Substitutions in a minibinder against a Nioella DNA methyltransferase

The target is a class I SAM-dependent DNA methyltransferase from Nioella.

Target sequence: MARSFLDSTYDLTDPQDVKAHYDKWAASYDAEIMENGYALPRRAAEALASLGLSPDVAILDVGCGTGLSAVAFAKAGFSLFDGVDVSADMMAVAEKRAIYRNLTLTEPGAPLPEGAYDVIAGVGVLGHGAAPPELIDLMVDALKPGMLLLYSLNDKALADPGYASKVAANKARADLVLRLEEHGDHLPGIGLKSTVYVFEKT

Starting minibinder sequence: SEEEKEEIRRLAEAILEEAEAEGYEDIFRIVAGHLSKMEGLTDEDYDELVALLSPEFDEEQREDLRAAIDVIKARRR

Here is the predicted structure of the unmutated complex.
Amino acid sequence: MARSFLDSTYDLTDPQDVKAHYDKWAASYDAEIMENGYALPRRAAEALASLGLSPDVAILDVGCGTGLSAVAFAKAGFSLFDGVDVSADMMAVAEKRAIYRNLTLTEPGAPLPEGAYDVIAGVGVLGHGAAPPELIDLMVDALKPGMLLLYSLNDKALADPGYASKVAANKARADLVLRLEEHGDHLPGIGLKSTVYVFEKT
Amino acid sequence: SEEEKEEIRRLAEAILEEAEAEGYEDIFRIVAGHLSKMEGLTDEDYDELVALLSPEFDEEQREDLRAAIDVIKARRR
């Protein structure tokens, strides 16, 4: 029996293999991850909502994929979303949701728009088989004082010093204040958990 | 106008027809999909749509309806 796309994801290391993997996965992605109880988008949305933000904030959804994060944010009371992703086929699914104001296809490693949003959110985008730790730096580089940065890391990624050192560095920065750190369910169908981080740039 | 009200009734009916076909799942997607094809809706039009749909939806579905409206309005401005 052929391996599922989810089973293969955690073996990927090359950015070009990652892009190709998600392009092939796009048609069945939502069904497969929901079958495994994907909890992260709801957890990320609840984290932001707990901070008392205006519902009018503009959110950049980095690695937006099929758009599940923005749906969760919308259900939590937010309404203004732009999305970026490297996978055209994933974004074609997101476009059909009619939820994003703008969807932009990017290349891995491309800088993000600096100071253009109130929140930069990387929900489920970081880890093995997804974006490398350097994306954390790109997201931080796009922050201006007053902006929030939300990102998640699953437990497999946190066991990797590459990702763990980026989190530690962010916690050590004088210009970033940790507002929230919550560990919880990610894909309970495969026993995977993740941590949601929210930082404020000062 | 009576023509605008009739247009909103047809929109509500189309939304309910698709919702029934989908087992009342994913109300957010259904509503946002229909609204994204419409232009020139006023706040009064959205209020009327909510009034027509709310009796047919439970509390969670009403929240999805409002979320979809808020998103559609935000992306157009």

Every structure and binding effect described here is a computational prediction, not a measurement.

1. Do leucine in place of the binder's Glu25, tyrosine in place of Phe28 and methionine in place of Arg29 make the binder–target association less stable? Prediction: no, it becomes more stable. Like phenylalanine, Tyr28 rests against target Val71 and Ile99, but it trades target Ala74 for Arg97. Met29 lies along target Lys96 and Arg97, where arginine had no lasting contact, and a neutral chain plausibly suits these positive neighbours better. Position 25 stays out of contact. Elsewhere, binder Asp26 gains a salt bridge to target Arg97, while helix 4 loses its packing against target Ser79 and Ala98. No substitution can be credited alone, and all three enter the running best.

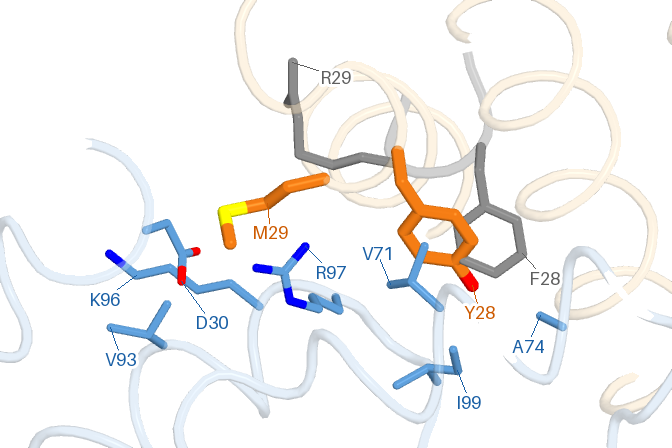
Tyrosine in place of Phe28 and methionine in place of Arg29 near target Val71, Lys96, Arg97 and Ile99, with old side chains gray, new ones orange and target residues blue. Here and below, any dashes link polar atoms that lie close in one sampled model; the description keeps to bonds found in a majority of the models.

2. How is binding affected by glutamate in place of the binder's Arg9, tyrosine in place of Met29 and serine in place of Thr42? Prediction: unfavourably, as binding suffers. Positions 9 and 42 have no regular partner on the target before or after, and Tyr29 meets target Lys96 and Arg97 just as methionine does. The contacts do not explain the decline, and the variant is dropped.

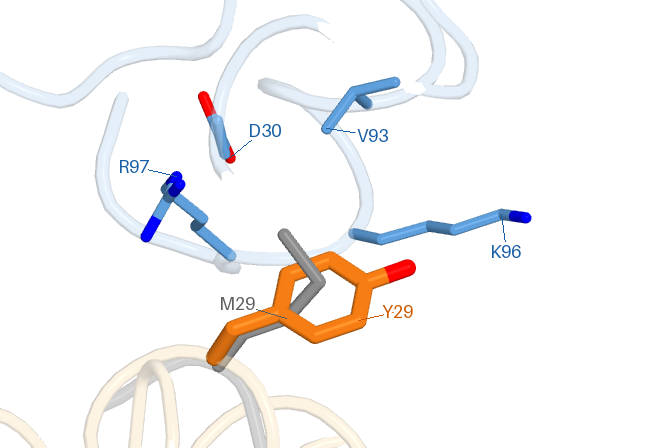
Tyrosine in place of Met29, beside target Val93, Lys96 and Arg97.

3. Would aspartate in place of its Tyr28 make this binder worse or better at binding the target? Prediction: much worse. The variant cannot be placed reliably on the target. Tyr28 reaches from helix 2 to target Val71, Arg97 and Ile99, and a short, charged side chain is probably a poor cover for the hydrophobic valine and isoleucine. Tyrosine stays.

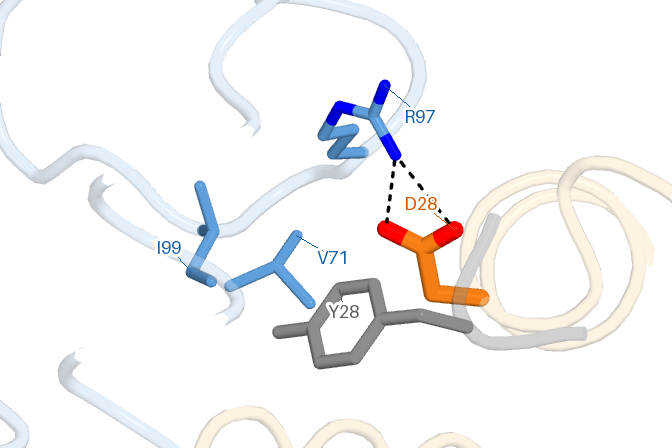
Aspartate in place of Tyr28, with target Val71, Arg97 and Ile99.

4. Does glutamate in place of the binder's Asp26 make the association less stable? Prediction: yes, far less stable. Asp26 sits in a loop, forming a salt bridge with target Arg97 while close to the like-charged target Asp30. Glutamate keeps the charge, yet no convincing bound arrangement emerges. Its extra length may upset the balance between attraction and repulsion, and the running best keeps aspartate.

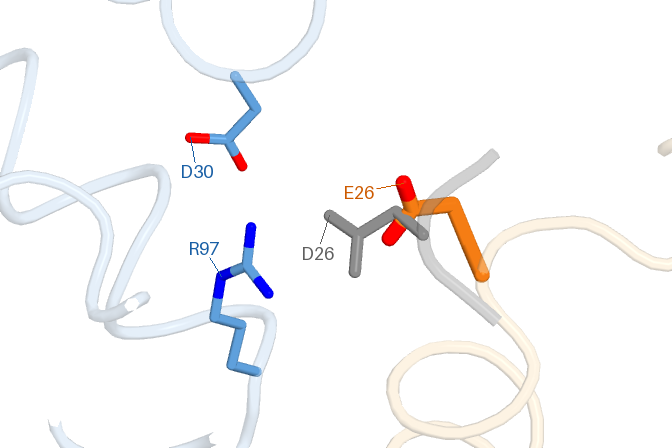
Glutamate in place of Asp26, near target Asp30 and Arg97.

5. What is the effect on binding of glycine in place of the binder's Tyr28? Prediction: strongly unfavourable. Glycine has no side chain to lay against target Val71, Arg97 and Ile99, and the binder's position becomes uncertain. Lost packing is the likely cause, perhaps compounded by a more flexible helix 2. The substitution is discarded.

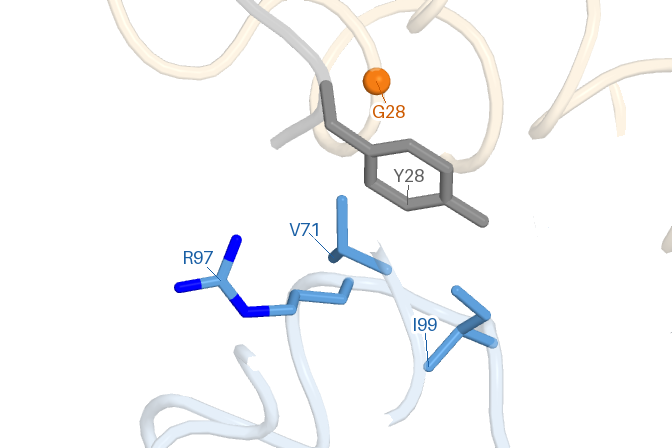
Glycine in place of Tyr28, opposite target Val71, Arg97 and Ile99.

6. Would glycine in place of the binder's Ser1 and asparagine in place of Asp70 make binding worse or better? Prediction: better. Position 1 remains uninvolved with the target. On helix 4, Asp70 had no stable contact, whereas Asn70 brushes the target loop at Gly77, Phe78 and Ser79, and binder Val71 regains its packing against Ser79. A neutral amide may sit more comfortably beside this loop, although the substitutions are not tested separately. Both join the running best.

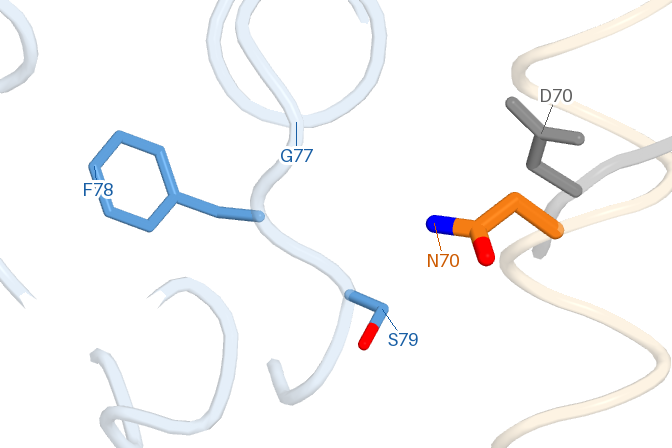
Asparagine in place of Asp70, alongside target Gly77, Phe78 and Ser79.

7. Does asparagine in place of the binder's Arg76 destabilise the association? Prediction: yes, it becomes less stable. Neither residue makes lasting contact with the target, so the interface offers no explanation. Asparagine is a poorer helix former and might loosen the end of helix 4. Arg76 is retained.

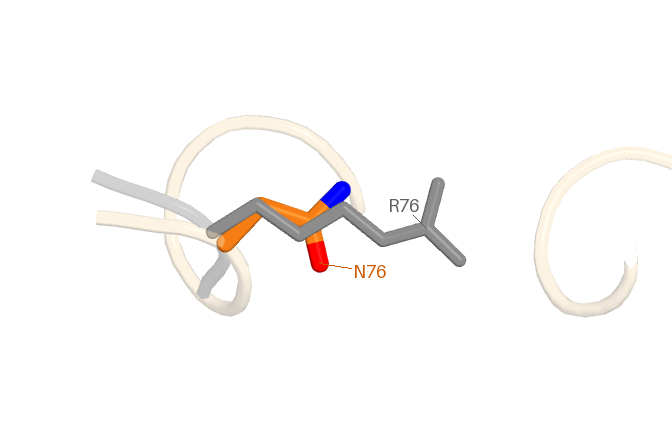
Asparagine in place of Arg76, with no target residue near enough to draw.

8. How would you characterise the effect of tyrosine in place of the binder's Glu60? Prediction: very unfavourable, with binding suffering badly. Glu60, on helix 4, forms a salt bridge with target Lys75, while tyrosine finds no steady partner. This single substitution suggests that the charge pairing matters a great deal, and glutamate stays.

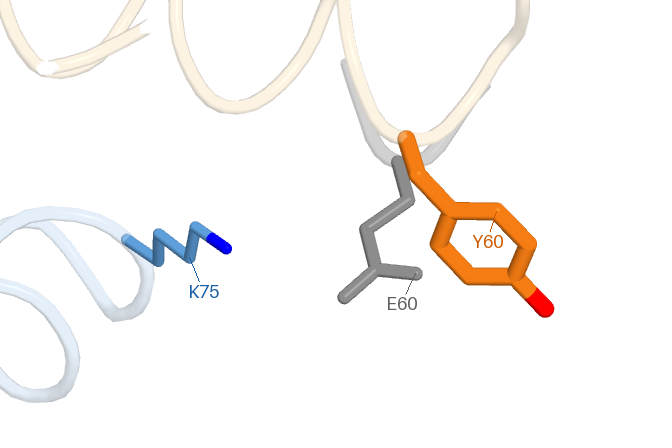
Tyrosine in place of Glu60, near target Lys75.

9. Would the binder fare worse or better with leucine in place of its Tyr28 and phenylalanine in place of Met29? Prediction: worse. Leu28 keeps target Ile99 and picks up Lys75, but lets go of Val71 and Arg97. Phe29 now covers target Val71, Arg97 and Ile99, the tyrosine's former partners, and gives up methionine's contact with Lys96. Helix 4 gains packing against target Ser79 and Arg101, though binder Ala67 parts from target Lys75. Supplying the ring from the next position seems to compensate only partly, and the running best stands.

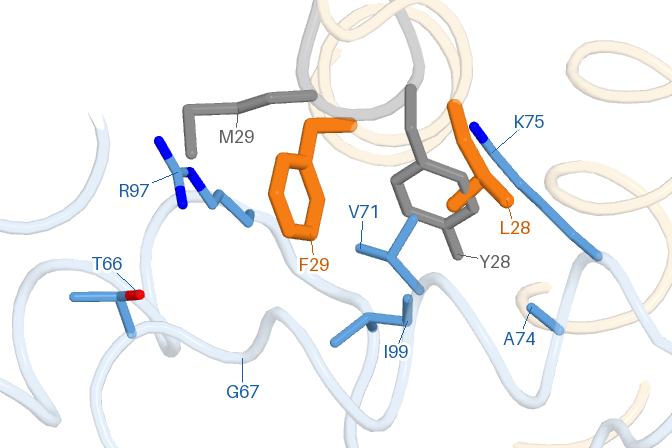
Leucine in place of Tyr28 and phenylalanine in place of Met29, with target Val71, Lys75, Arg97 and Ile99.

10. Does glycine in place of the binder's Ala32 make the association less stable? Prediction: no, it becomes far more stable. Either residue at this helix 2 position only grazes target Arg97 and Ala98, and the gains appear elsewhere. Binder Arg75 adds a hydrogen bond to the backbone of target Ile99, and binder Arg77 forms a salt bridge with target Asp56. Glycine usually costs helix stability, but removing a methyl group here may let the binder settle so that its C-terminal end engages. Gly32 is carried forward.

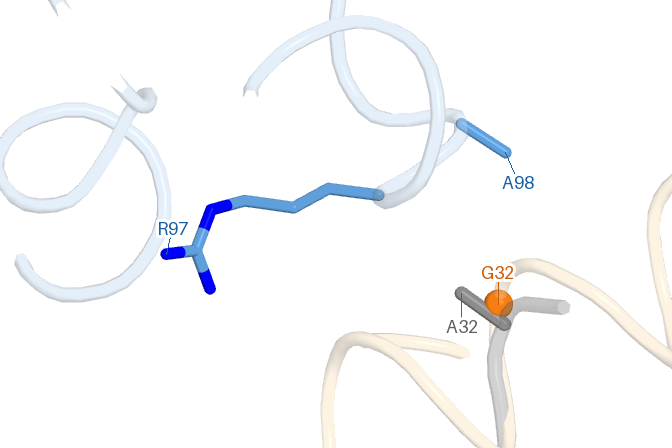
Glycine in place of Ala32, next to target Arg97 and Ala98.

11. What happens to binding with aspartate in place of the binder's Glu60, isoleucine in place of Asn70 and methionine in place of Val71? Prediction: it suffers greatly. Asp60 keeps the salt bridge to target Lys75 and adds target Arg42, while Ile70 loses asparagine's light touch on the target loop. Met71 retains target Ser79 and Ile99 and extends to Ala74 and Phe81, and binder Leu25 and Asp26 meet target Met34. However, binder Arg75 loses its hydrogen bond to target Ile99, and binder Arg77 its salt bridge to target Asp56. Those polar links may be worth more than the added contacts. None of the substitutions is kept.

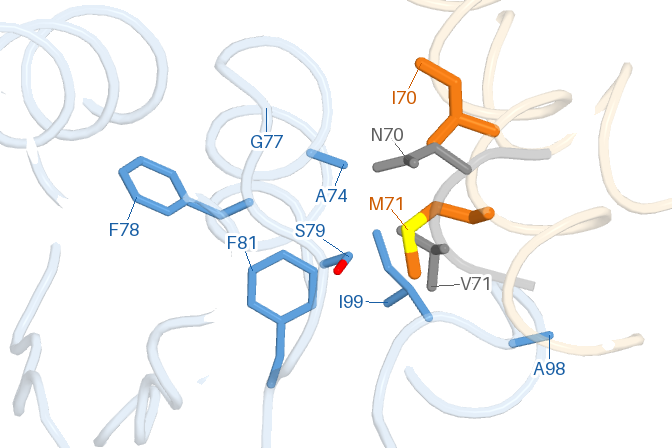
Isoleucine in place of Asn70 and methionine in place of binder Val71, near target Ala74, Ser79, Phe81 and Ile99.

12. Would leucine in place of the binder's Tyr28, aspartate in place of Ala67 and valine in place of Ile72 make binding worse or better? Prediction: far worse, with no dependable model of the complex. In the running best, Tyr28 covers target Val71, Arg97 and Ile99, Ala67 nestles against target Ala74 and Lys75, and Ile72 skims target Ala98. Losing the ring and pushing a charge into a snug site could both hurt, but their effects cannot be separated. The variant is set aside.

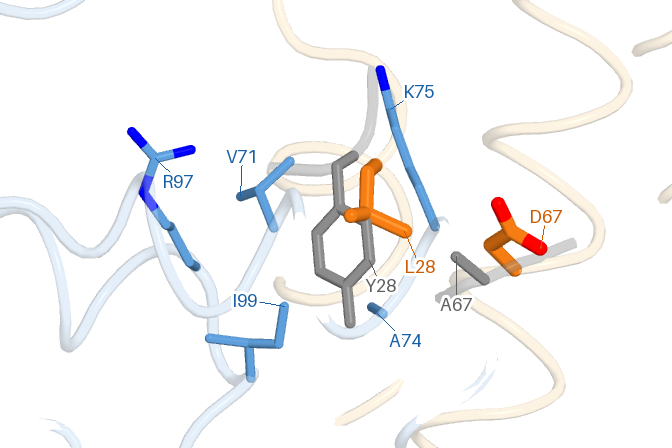
Leucine in place of Tyr28 and aspartate in place of Ala67, with target Val71, Ala74, Lys75, Arg97 and Ile99.

13. Do tyrosine in place of the binder's Met29 and glutamate in place of Gly33 make the association less stable? Prediction: yes, stability falls. Tyr29 preserves the packing against target Lys96 and Arg97. Gly33 lightly touches the same residues, whereas Glu33 brushes only Lys96 and forms no salt bridge. The links from binder Arg75 to target Ile99 and from binder Arg77 to target Asp56 disappear, perhaps because extra bulk on helix 2 changes how the binder sits. The running best is unchanged.

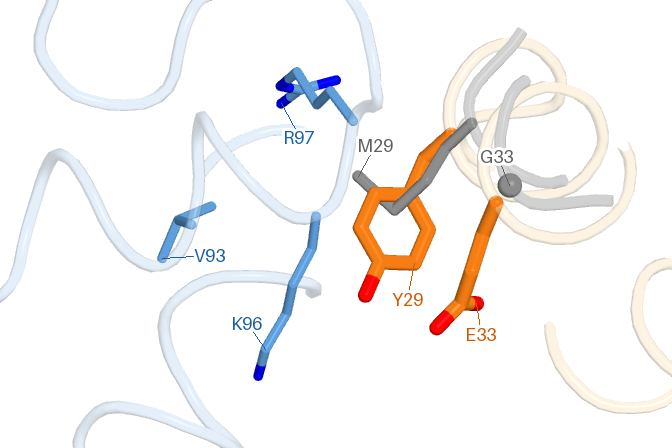
Tyrosine in place of Met29 and glutamate in place of Gly33, beside target Val93, Lys96 and Arg97.

14. How does binding respond to methionine in place of the binder's Asp26 and tyrosine in place of Arg77? Prediction: very unfavourably. Asp26 pairs with target Arg97, and Arg77 with target Asp56, and neither uncharged replacement can form a salt bridge. That loss may be why no trustworthy bound structure is found, though the share due to each is unknown. Both charged residues stay.

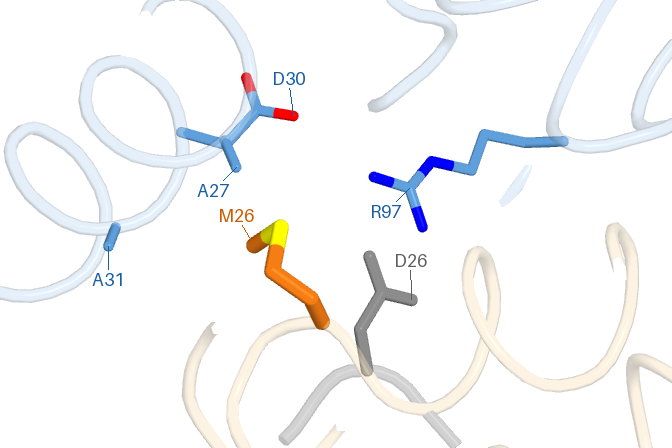
Methionine in place of Asp26, near target Ala27, Asp30, Ala31 and Arg97.

15. Would lysine in place of the binder's Gly33, asparagine in place of Val71 and glutamate in place of Arg75 make binding worse or better? Prediction: much worse. The variant's placement is unresolved, so only the old contacts offer clues. Lysine would bring positive charge close to target Lys96 and Arg97, and asparagine would put a polar group where valine meets target Ser79 and Ile99. Glutamate cannot donate the hydrogen bonds that arginine offers the backbone of target Ala98, Ile99 and Tyr100. Any of these could contribute, and none is adopted.

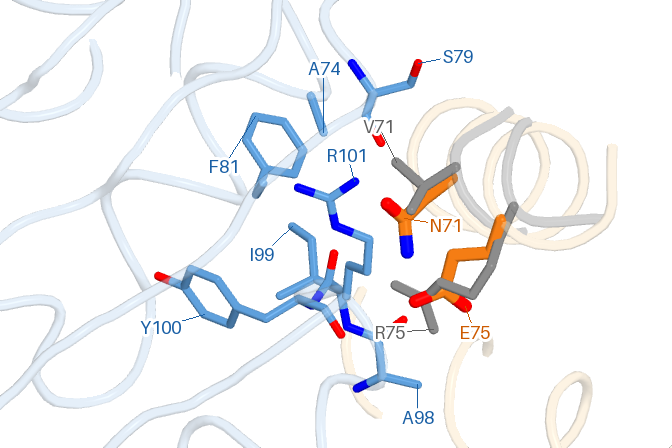
Asparagine in place of binder Val71 and glutamate in place of Arg75, with the variant overlaid on the earlier design's pose near target Ser79, Ala98, Ile99 and Tyr100.

The best design overall is variant 10, which is predicted to bind far better than the starting minibinder. It differs from the start by Gly1, Leu25, Tyr28, Met29, Gly32 and Asn70.

Final sequence: GEEEKEEIRRLAEAILEEAEAEGYLDIYMIVGGHLSKMEGLTDEDYDELVALLSPEFDEEQREDLRAAINVIKARRR

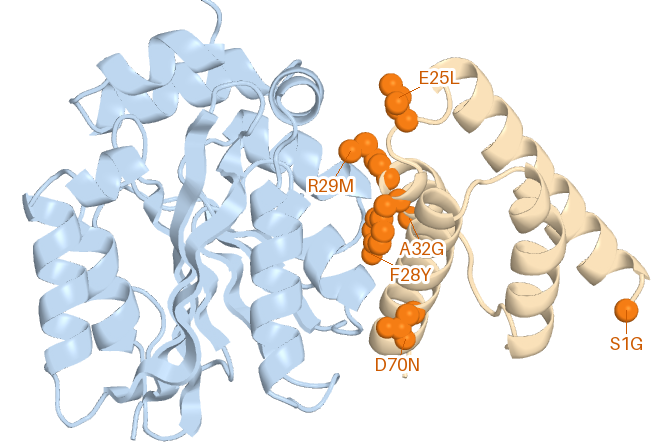
The whole final complex, with the target pale blue, the binder pale orange and side chains that differ from the start as orange spheres.

Against this target, the predictions favour a nonpolar patch supported by well-placed charges. On binder helix 2, that means an aromatic ring at position 28 over target Val71 and Ile99, and a flexible, neutral methionine at 29 along target Lys96 and Arg97. Glycine is preferred at 32, where it gives the only gain traceable to a single substitution, and probably at 33. On helix 4, the favoured design keeps compact Ala67 against target Ala74 and Lys75, Val71 against target Ser79 and Ile99, and neutral Asn70 beside the target loop.

Around that patch, the predictions favour aspartate specifically at binder position 26 for target Arg97, and acidic side chains at 60 and 64 for target Lys75, although position 64 is never varied. Binder Arg75 serves the target backbone from Ala98 to Tyr100, and binder Arg77 pairs with target Asp56. The predictions argue against removing the ring at 28, lengthening the acid at 26, neutralising the salt bridges, or putting asparagine at 76. Variants with more bulk at 29, 33 or 71 also fare worse, though always in the company of other substitutions, and added contacts alone do not guarantee better predicted binding.